Q: What is the target, and where is its site?

A: It is Dps, the DNA starvation/stationary phase protection protein, from Flavobacteriaceae. The site is a mostly helical surface with acidic, basic and nonpolar side chains.

Q: Here is the target sequence: MAHYKSSIKIDNKDQLVNILNQQLADTIDLHSQVKQAHWNVKGPNFYALHEMFDEFASEILEFIDTIAERITALGGVAEGSLKAVSRKTRLKSNPDTFQIGASAVKELSLKYQQLGSSTREAIHASENLEDAATADLFTEVVRRLDKTLWMLEAHIQ

The starting design is a minibinder of 64 residues: QPPSSPEAVELLVRFFAALRPFSGRDRSAAFRRLSSLLAASDPRDDEAILREVIREVERELARQ

Backbone model:
């Protein structure tokens, strides 16, 4: 009987799955916060911000799927349930209120900075665990987060 | 890392305004194209890429 074997050490697989599940929780939380801003944004530039936030949310769903599918490819369980995310997320929450556009942009840019920073740490951790494929995954996510952050920061200035 | 500019805001507003008549699928496809091009490029090219994608969208709009 053929067994699936990875080139990645067994102990490294557990650590990689833990790294990926932490990023998964943060990324799912960011998706929720972007949708919250999309629904509740008010004020100048409403249409552009409303559409931009919805596109950001769609992009984050791609990251969520990519991270979750890497977890299962490594033999782990993707922990994307609402309760699991609530326990694990490192992102801070904002009050559920209407948001004037500049305020919404400011709050989201802080969350994007936080996720970008933790995703960069995840690149390093994946490299140290000799998983170039996971490091490459996070590198692509970081490049896209940086450009989204650029779009957000344009609206603050 | 270059700072954002007031022109970048105007370009982003123009981009989403130009996409308004398109379907949700086409709007998302255009945004994903923009995001992918920006992610693959040198930061110094970001405004030029945004301008070029806007021109593509506006040309497509004019053909409709």
């Amino acid at each position: 009987m053929a067994h699936y074997k990875s080139s990645i050490k067994i102990d490294n697989k557990d650590q990689l799955v833990n790294i990926l599940n932490q990023q998964l929780a943060d990324t799912i939380d960011l998706h929720s916060q972007v949708k919250q801003a999309h629904w509740n944004v008010k004020g100048p530039n409403f249409y552009a911000l409303h559409e931009m936030f919805d596109e950001f949310a769609s992009e984050i769903l791609e990251f969520i799927d990519t991270i979750a599918e890497r977890i299962t490819a490594l033999g782990g369980v993707a922990e994307g349930s609402l309760k699991a995310v609530s326990r694990k997320t490192r992102l801070k929450s904002n009050p559920d209120t209407f948001q004037i556009g500049a305020s919404a942009v400011k709050e989201l840019s802080l969350k994007y900075q936080q996720l970008g920073s933790s995703t960069r740490e995840a690149i390093h951790a994946s490299e140290n665990l000799e998983d170039a494929a996971t490091a490459d995954l996070f590198t692509e996510v970081v490049r896209r987060l940086d450009k989204t952050l650029w779009m957000l920061e344009a609206h603050i200035q | 890392q270059p700072p954002s500019s007031p022109e970048a805001v105007e370009l982003l507003v123009r981009f989403f305004a130009a996409l308004r008549p398109f379907s949700g699928r086409d709007r998302s496809a255009a945004f994903r194209r923009l995001s992918s091009l920006l992610a693959a490029s040198d930061p110094r090219d970001d405004e030029a890429i945004l301008r070029e994608v806007i021109r593509e969208v506006e040309r497509e709009l004019a053909r409709q």

What is known about this pair?

A: Structures and outcomes alike are computed, and nothing here is measured. The starting binder has three helices and no reliably predicted position on the target.

Q: How does it fare with p.Phe16Arg, p.Leu38Tyr and p.Leu50Val?

A: These residues sit in binder helices 1, 2 and 3, respectively, with no assignable contacts. The calculation disfavors the combination. The variant has no reliable position either, so contacts cannot explain the result.

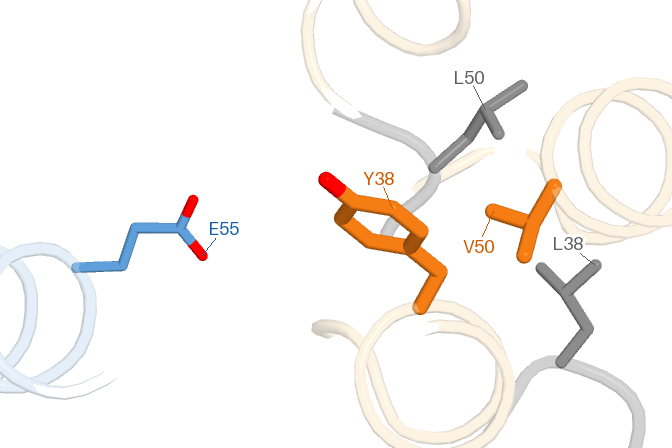
Mutations p.Leu38Tyr and p.Leu50Val near target Glu55, with the old binder overlaid on the new pose, old side chains gray, new ones orange and target residues blue. Only one of the repeated predictions is pictured each time, with dashes for its possible hydrogen bonds; the discussion ignores those that don't recur across predictions.

Q: What about p.Leu34Lys with p.Ala39Gln?

A: Both are in binder helix 2, without known partners. This pair is disfavored, and placement stays uncertain. The starting design remains the current lead.

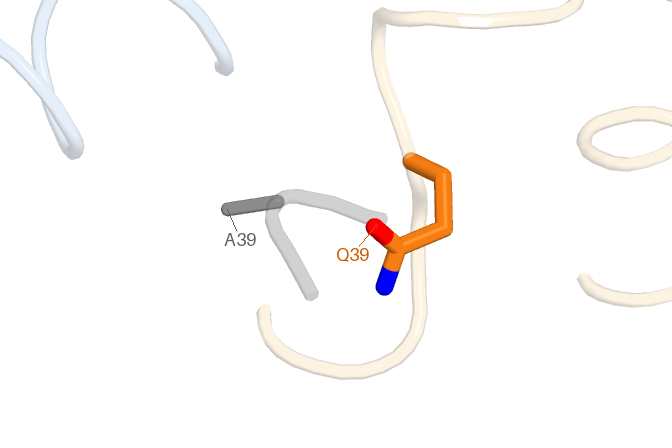
Overlay for p.Ala39Gln, with no target residue near enough to draw.

Q: And p.Arg27His alone?

A: Binder Arg27, in helix 2, has no dependable contacts at this stage. Histidine is disfavored. It is shorter and usually uncharged, but without a trustworthy pose the cause is unclear.

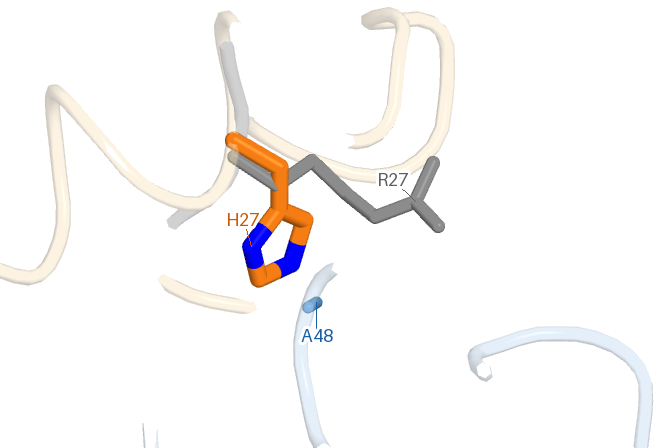
Overlay for p.Arg27His near target Ala48.

Q: What comes of p.Leu12Phe, p.Arg27Met and p.Leu34Glu?

A: The first lies in binder helix 1 and the others in helix 2, all with undefined contacts. The calculation favors the starting design over this variant, which also finds no definite position.

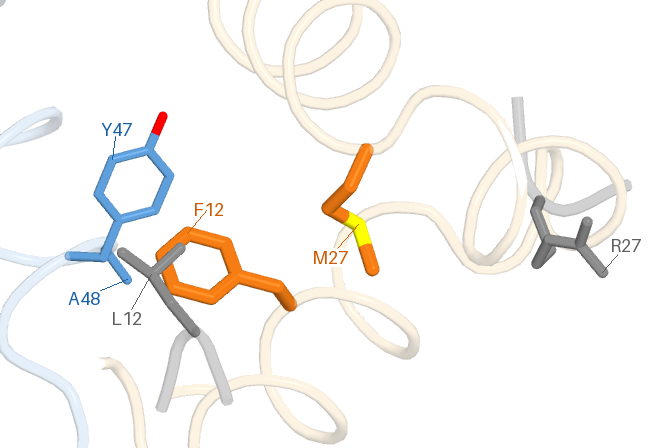
Overlay for p.Leu12Phe and p.Arg27Met near target Tyr47 and Ala48.

Q: How about p.Phe16Tyr and p.Arg20Tyr?

A: Neither original residue, both in binder helix 1, has an identifiable partner. The tyrosines are disfavored together, and the pose is too uncertain to say why.

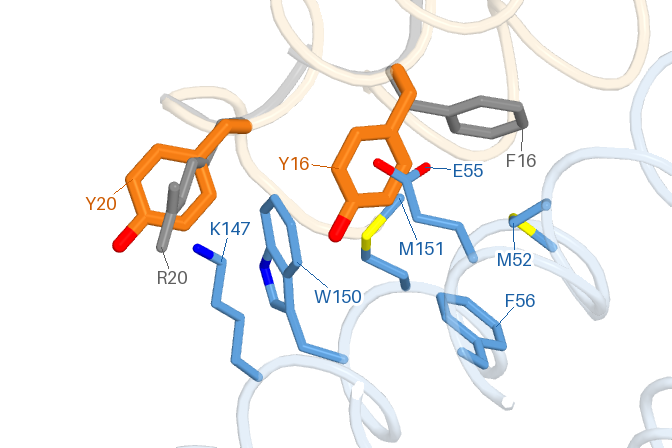
Overlay for p.Phe16Tyr and p.Arg20Tyr near target Met52, Phe56, Trp150 and Met151.

Q: And p.Arg27Met with p.Phe31Leu?

A: These change binder helix 2, whose contacts are still unresolved. The round is disfavored and yields no credible interface, so the starting sequence stays.

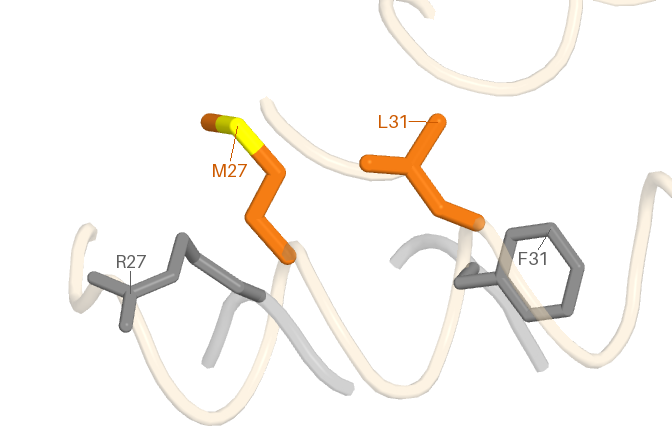
Overlay for p.Phe31Leu and p.Arg27Met, with no target residue within drawing range.

Q: What happens with p.Ser28Arg and p.Ser36Asp?

A: Both serines lie in binder helix 2, with no established contacts. The calculation favors this pair, which becomes the current lead.

A credible pose now appears. Binder Arg28 forms salt bridges with target Asp54 and Glu55, and lies against target Ser58, to which it hydrogen bonds. Binder Asp36 forms a salt bridge with target Arg144. Matching an acidic patch and a basic one plausibly orients the helix, though neither mutation can be credited alone.

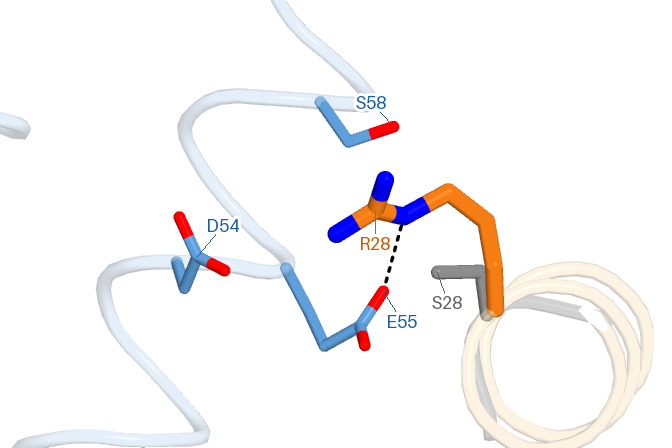
Mutation p.Ser28Arg with target Asp54, Glu55 and Ser58.

Q: What does p.Ala39Val do?

A: Binder Ala39, in helix 2, only grazes target Arg143, Arg144 and Lys147. Valine is strongly favored and is carried forward.

It nestles against target Arg143 and Arg144. Arginine has a hydrocarbon stem beneath its charged tip, and valine's extra methyl groups probably fill space there that alanine leaves open. Elsewhere, binder Val13 meets target Asn45, while binder Asp46 loses its packing against target Lys147.

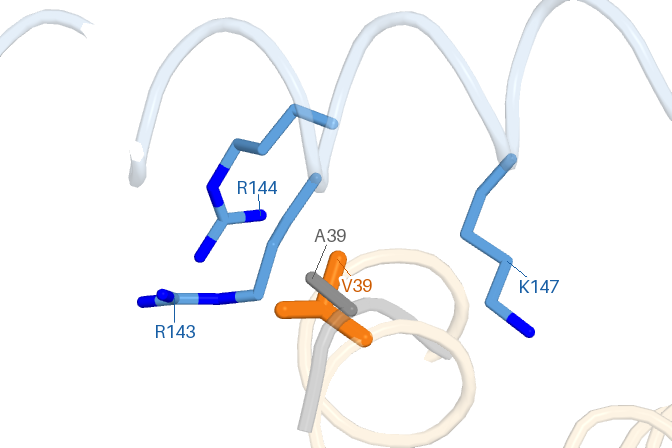
Mutation p.Ala39Val with target Arg143, Arg144 and Lys147.

Q: What about p.Pro2Val, p.Phe16Ile and p.Arg28Tyr?

A: Binder Pro2, in a loop, brushes target Trp150. Binder Phe16 rests on target Ala48, Glu51 and Met52, and binder Arg28 holds target Asp54, Glu55 and Ser58. The calculation strongly disfavors this set.

The binder can no longer be placed reliably. Losing the arginine's charge or the phenylalanine's broad ring could be responsible, but the round does not separate the mutations.

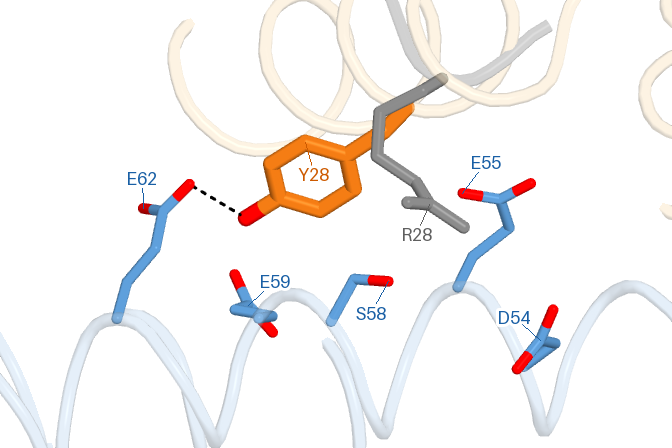
Mutation p.Arg28Tyr with target Asp54, Glu55, Ser58, Glu59 and Glu62.

Q: How do p.Leu12Ile and p.Leu38Met fare?

A: Binder Leu12 touches target Met151, while binder Leu38 lies against target Lys147 and makes a backbone hydrogen bond to it. The pair is favored and joins the current lead.

Binder Ile12 reaches target His155 as well as Met151. Binder Met38 lacks that hydrogen bond but spreads across target Lys147, Trp150 and Met151. Binder Gln1 and Ser4 also meet target Trp150, and binder Phe16 meets target Glu55, although binder Arg28 loses its hydrogen bond to target Ser58. Broader nonpolar coverage is the likely benefit, as flexible methionine can mold itself to an uneven surface.

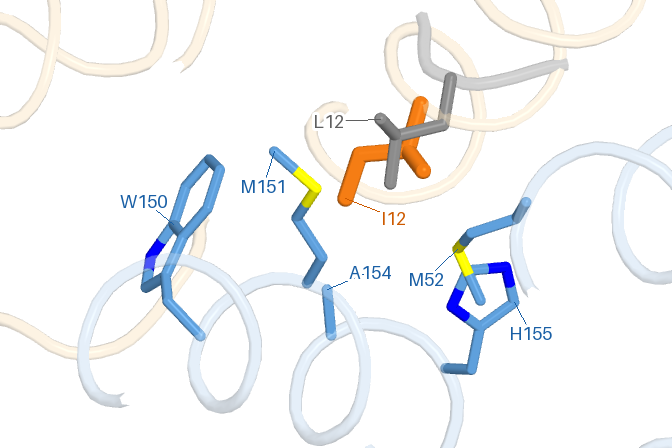
Mutation p.Leu12Ile with target Met52, Trp150, Met151, Ala154 and His155.

Q: And p.Val9Leu, p.Phe31Tyr and p.Asp46Asn?

A: Binder Val9, in helix 1, touches target Ala154 and His155. Binder Phe31 sits among target Glu55, Phe56, Glu59 and Met151. Binder Asp46, in helix 3, currently contacts target Trp150 and Lys147, forming a salt bridge with the lysine. The calculation favors the combination, and all three are kept.

Binder Tyr31 retains the ring's contacts and adds hydrogen bonds to target Glu59 and Lys147. Binder Leu9 keeps only target His155, and binder Asn46 only target Trp150. Binder Ser35 and Val39 engage target Lys147, and binder Leu50 meets target Trp150, while binder Gln1, Ser4 and Phe16 shed some packing. Tyrosine's hydroxyl seems well suited to this partly polar pocket, but its contribution is not isolated.

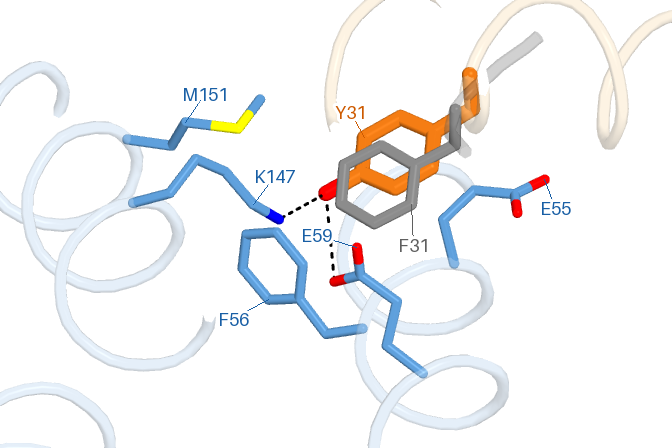
Mutation p.Phe31Tyr with target Glu55, Phe56, Glu59, Lys147 and Met151.

Q: What follows from p.Arg28Ser, p.Val39Ala and p.Asn46Asp?

A: All restore starting residues. Binder Arg28 engages target Asp54, Glu55 and Ser58; binder Val39 lies against target Arg143, Arg144 and Lys147; and binder Asn46 touches target Trp150. The reversal is disfavored.

Binder Ser28 offers just a hydrogen bond to target Glu55. Binder Ala39 touches target Arg144 and makes a backbone hydrogen bond to target Arg143. Binder Asp46 regains its salt bridge with target Lys147, while binder Tyr31 loses its hydrogen bond to that lysine. The restored bridge probably cannot offset what the smaller side chains give up.

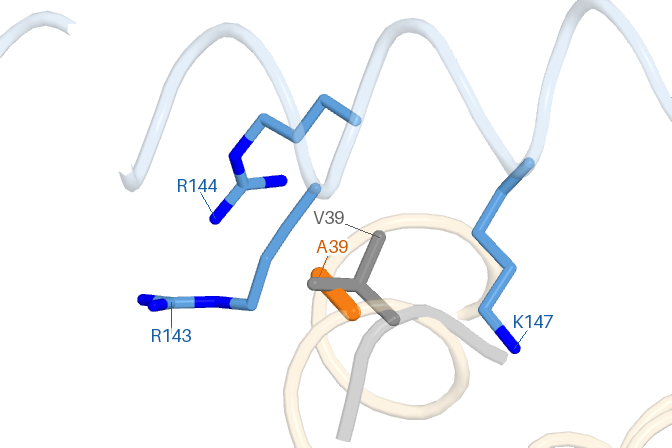
Mutation p.Val39Ala with target Arg143, Arg144 and Lys147.

Q: How about p.Pro2Met and p.Pro43Tyr?

A: Binder Pro2 skims target Trp150 and Glu153, and binder Pro43, in helix 3, scarcely reaches that tryptophan. The calculation disfavors the replacements.

Yet binder Met2 rests on target Trp150, and binder Tyr43 contacts target Arg143, Asp146 and Lys147, hydrogen bonding to the arginine's backbone. Binder Ile12 gains target Trp150 as binder Glu47 loses it. These contacts do not explain the outcome; perhaps the prolines usefully restrain the binder's backbone.

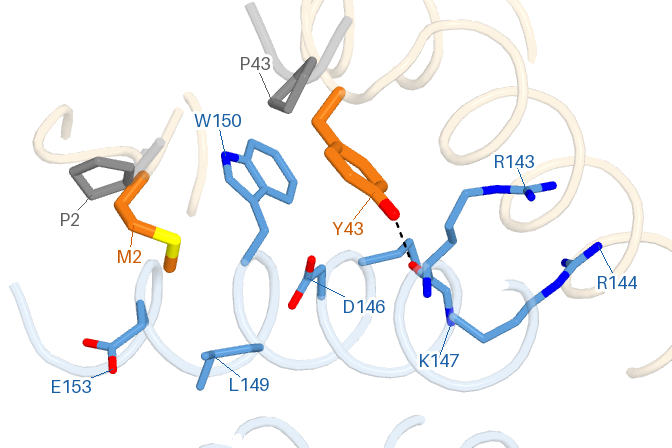
Mutations p.Pro43Tyr and p.Pro2Met with target Arg143, Asp146, Lys147, Trp150 and Glu153.

Q: What do p.Ser5Arg and p.Val53Gln do?

A: Neither binder Ser5, in a loop, nor binder Val53, in helix 3, touches the target consistently. The calculation is essentially indifferent, so the current lead stands.

Binder Arg5 hydrogen bonds to the backbone of target Glu153 and touches target Gln157, while binder Gln53 finds no lasting partner. Such peripheral contacts may add little.

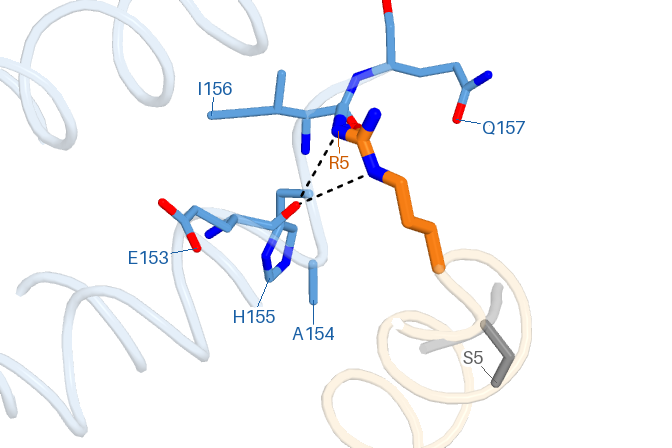
Mutation p.Ser5Arg with target Glu153 through Gln157.

Q: And p.Arg27Phe with p.Asn46Leu?

A: Binder Arg27 now has a salt bridge with target Glu51, and binder Asn46 leans on target Trp150. This round is strongly disfavored.

No dependable pose remains. Phenylalanine cannot complement glutamate's charge, which is a plausible cause, although the leucine may contribute. The earlier variants with histidine or methionine at binder position 27 are also disfavored, consistent with a preference for arginine.

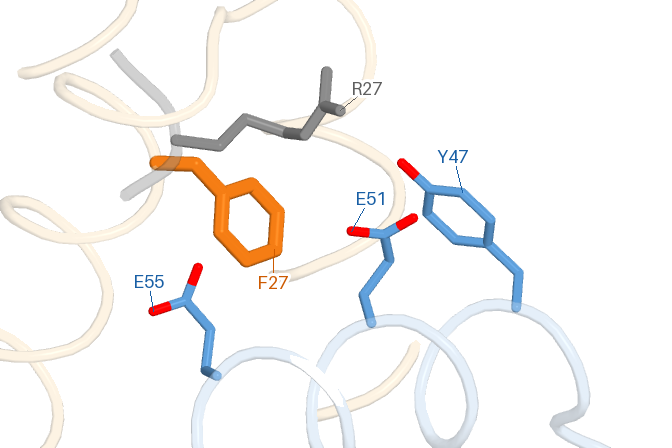
Mutation p.Arg27Phe with target Tyr47, Glu51 and Glu55.

Q: What about p.Pro3Ala and p.Glu58Arg?

A: Binder Pro3, in a loop, covers target Trp150, Glu153 and Ala154. Binder Glu58, in helix 3, has no regular partner on the target. The result is roughly neutral, and neither mutation is kept.

Binder Ala3 retains target Trp150 and Ala154, binder Ile12 picks up that tryptophan, and binder Arg58 stays uninvolved. Alanine apparently preserves enough of the packing.

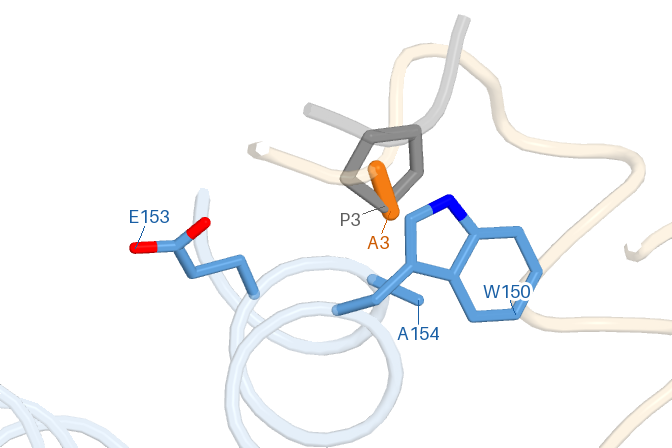
Mutation p.Pro3Ala with target Trp150, Glu153 and Ala154.

Q: How do p.Pro3Tyr and p.Tyr31Ser compare?

A: Binder Pro3 covers the same patch, and binder Tyr31 sits among target Glu55, Phe56, Glu59 and Met151, hydrogen bonding to target Glu59 and Lys147. The pair is disfavored by the calculation.

Binder Tyr3 merely brushes target Trp150, and binder Ser31 keeps only target Glu55. Binder Ile12 and Phe16 gain some packing, seemingly too little to compensate. Serine is probably too short to fill the pocket, though a poor fit at binder position 3 may matter too.

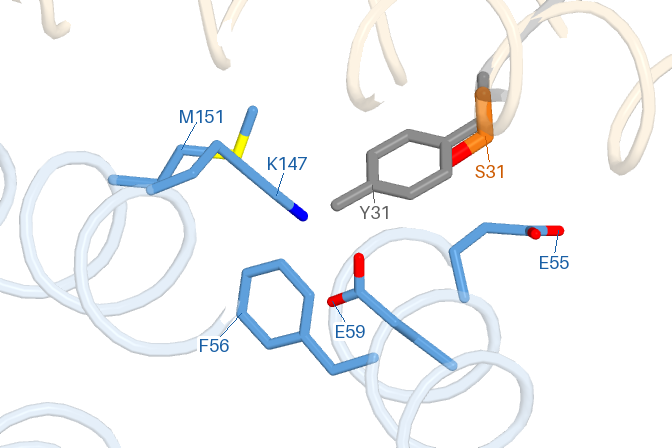
Mutation p.Tyr31Ser with target Glu55, Phe56, Glu59, Lys147 and Met151.

Q: Which design comes out best overall?

A: It carries p.Val9Leu, p.Leu12Ile, p.Ser28Arg, p.Phe31Tyr, p.Ser36Asp, p.Leu38Met, p.Ala39Val and p.Asp46Asn. The calculation strongly favors it over the start and predicts its interface with confidence.

Its sequence is: QPPSSPEALELIVRFFAALRPFSGRDRRAAYRRLSDLMVASDPRDNEAILREVIREVERELARQ

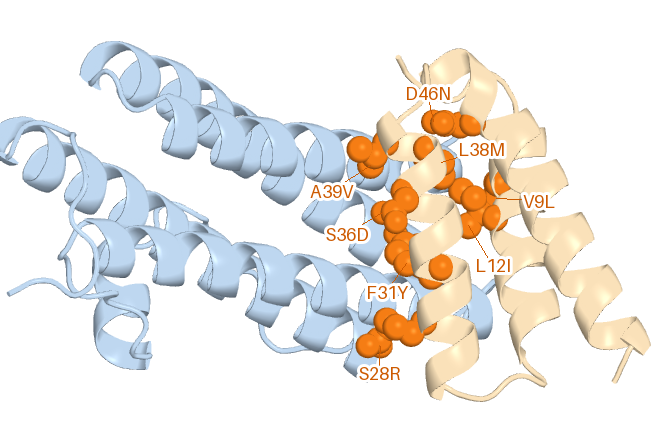
The whole final complex, with the target pale blue, the binder pale orange and side chains that differ from the start as orange spheres.

Q: What does this target want from a binder?

A: The predictions favor a helix 2 that complements the target's charges. Binder Arg27, Arg28 and Arg32 face target Glu51, Asp54, Glu55 and Glu62, while binder Asp36 faces target Arg144. Between them, binder Tyr31 and Ser35 offer hydroxyl groups to target Glu59 and Lys147.

They also favor well-fitted nonpolar side chains. The clearest case is binder Val39 against the target's basic patch, the only gain traced to a single mutation. Binder Leu9, Ile12, Met38 and Leu50 together cover target Trp150, Met151 and His155, and binder Phe16 lays its ring by target Ala48 and Met52. Proline or alanine appears acceptable at binder position 3.

What to avoid comes mostly from combined mutations, so it is less certain. The predictions disfavor variants that remove the binder's positive charge at 27 or 28, drop the ring at 16 or 31, or put bulky residues in place of the prolines at 2, 3 and 43. Extra contacts at the rim do not by themselves improve predicted binding.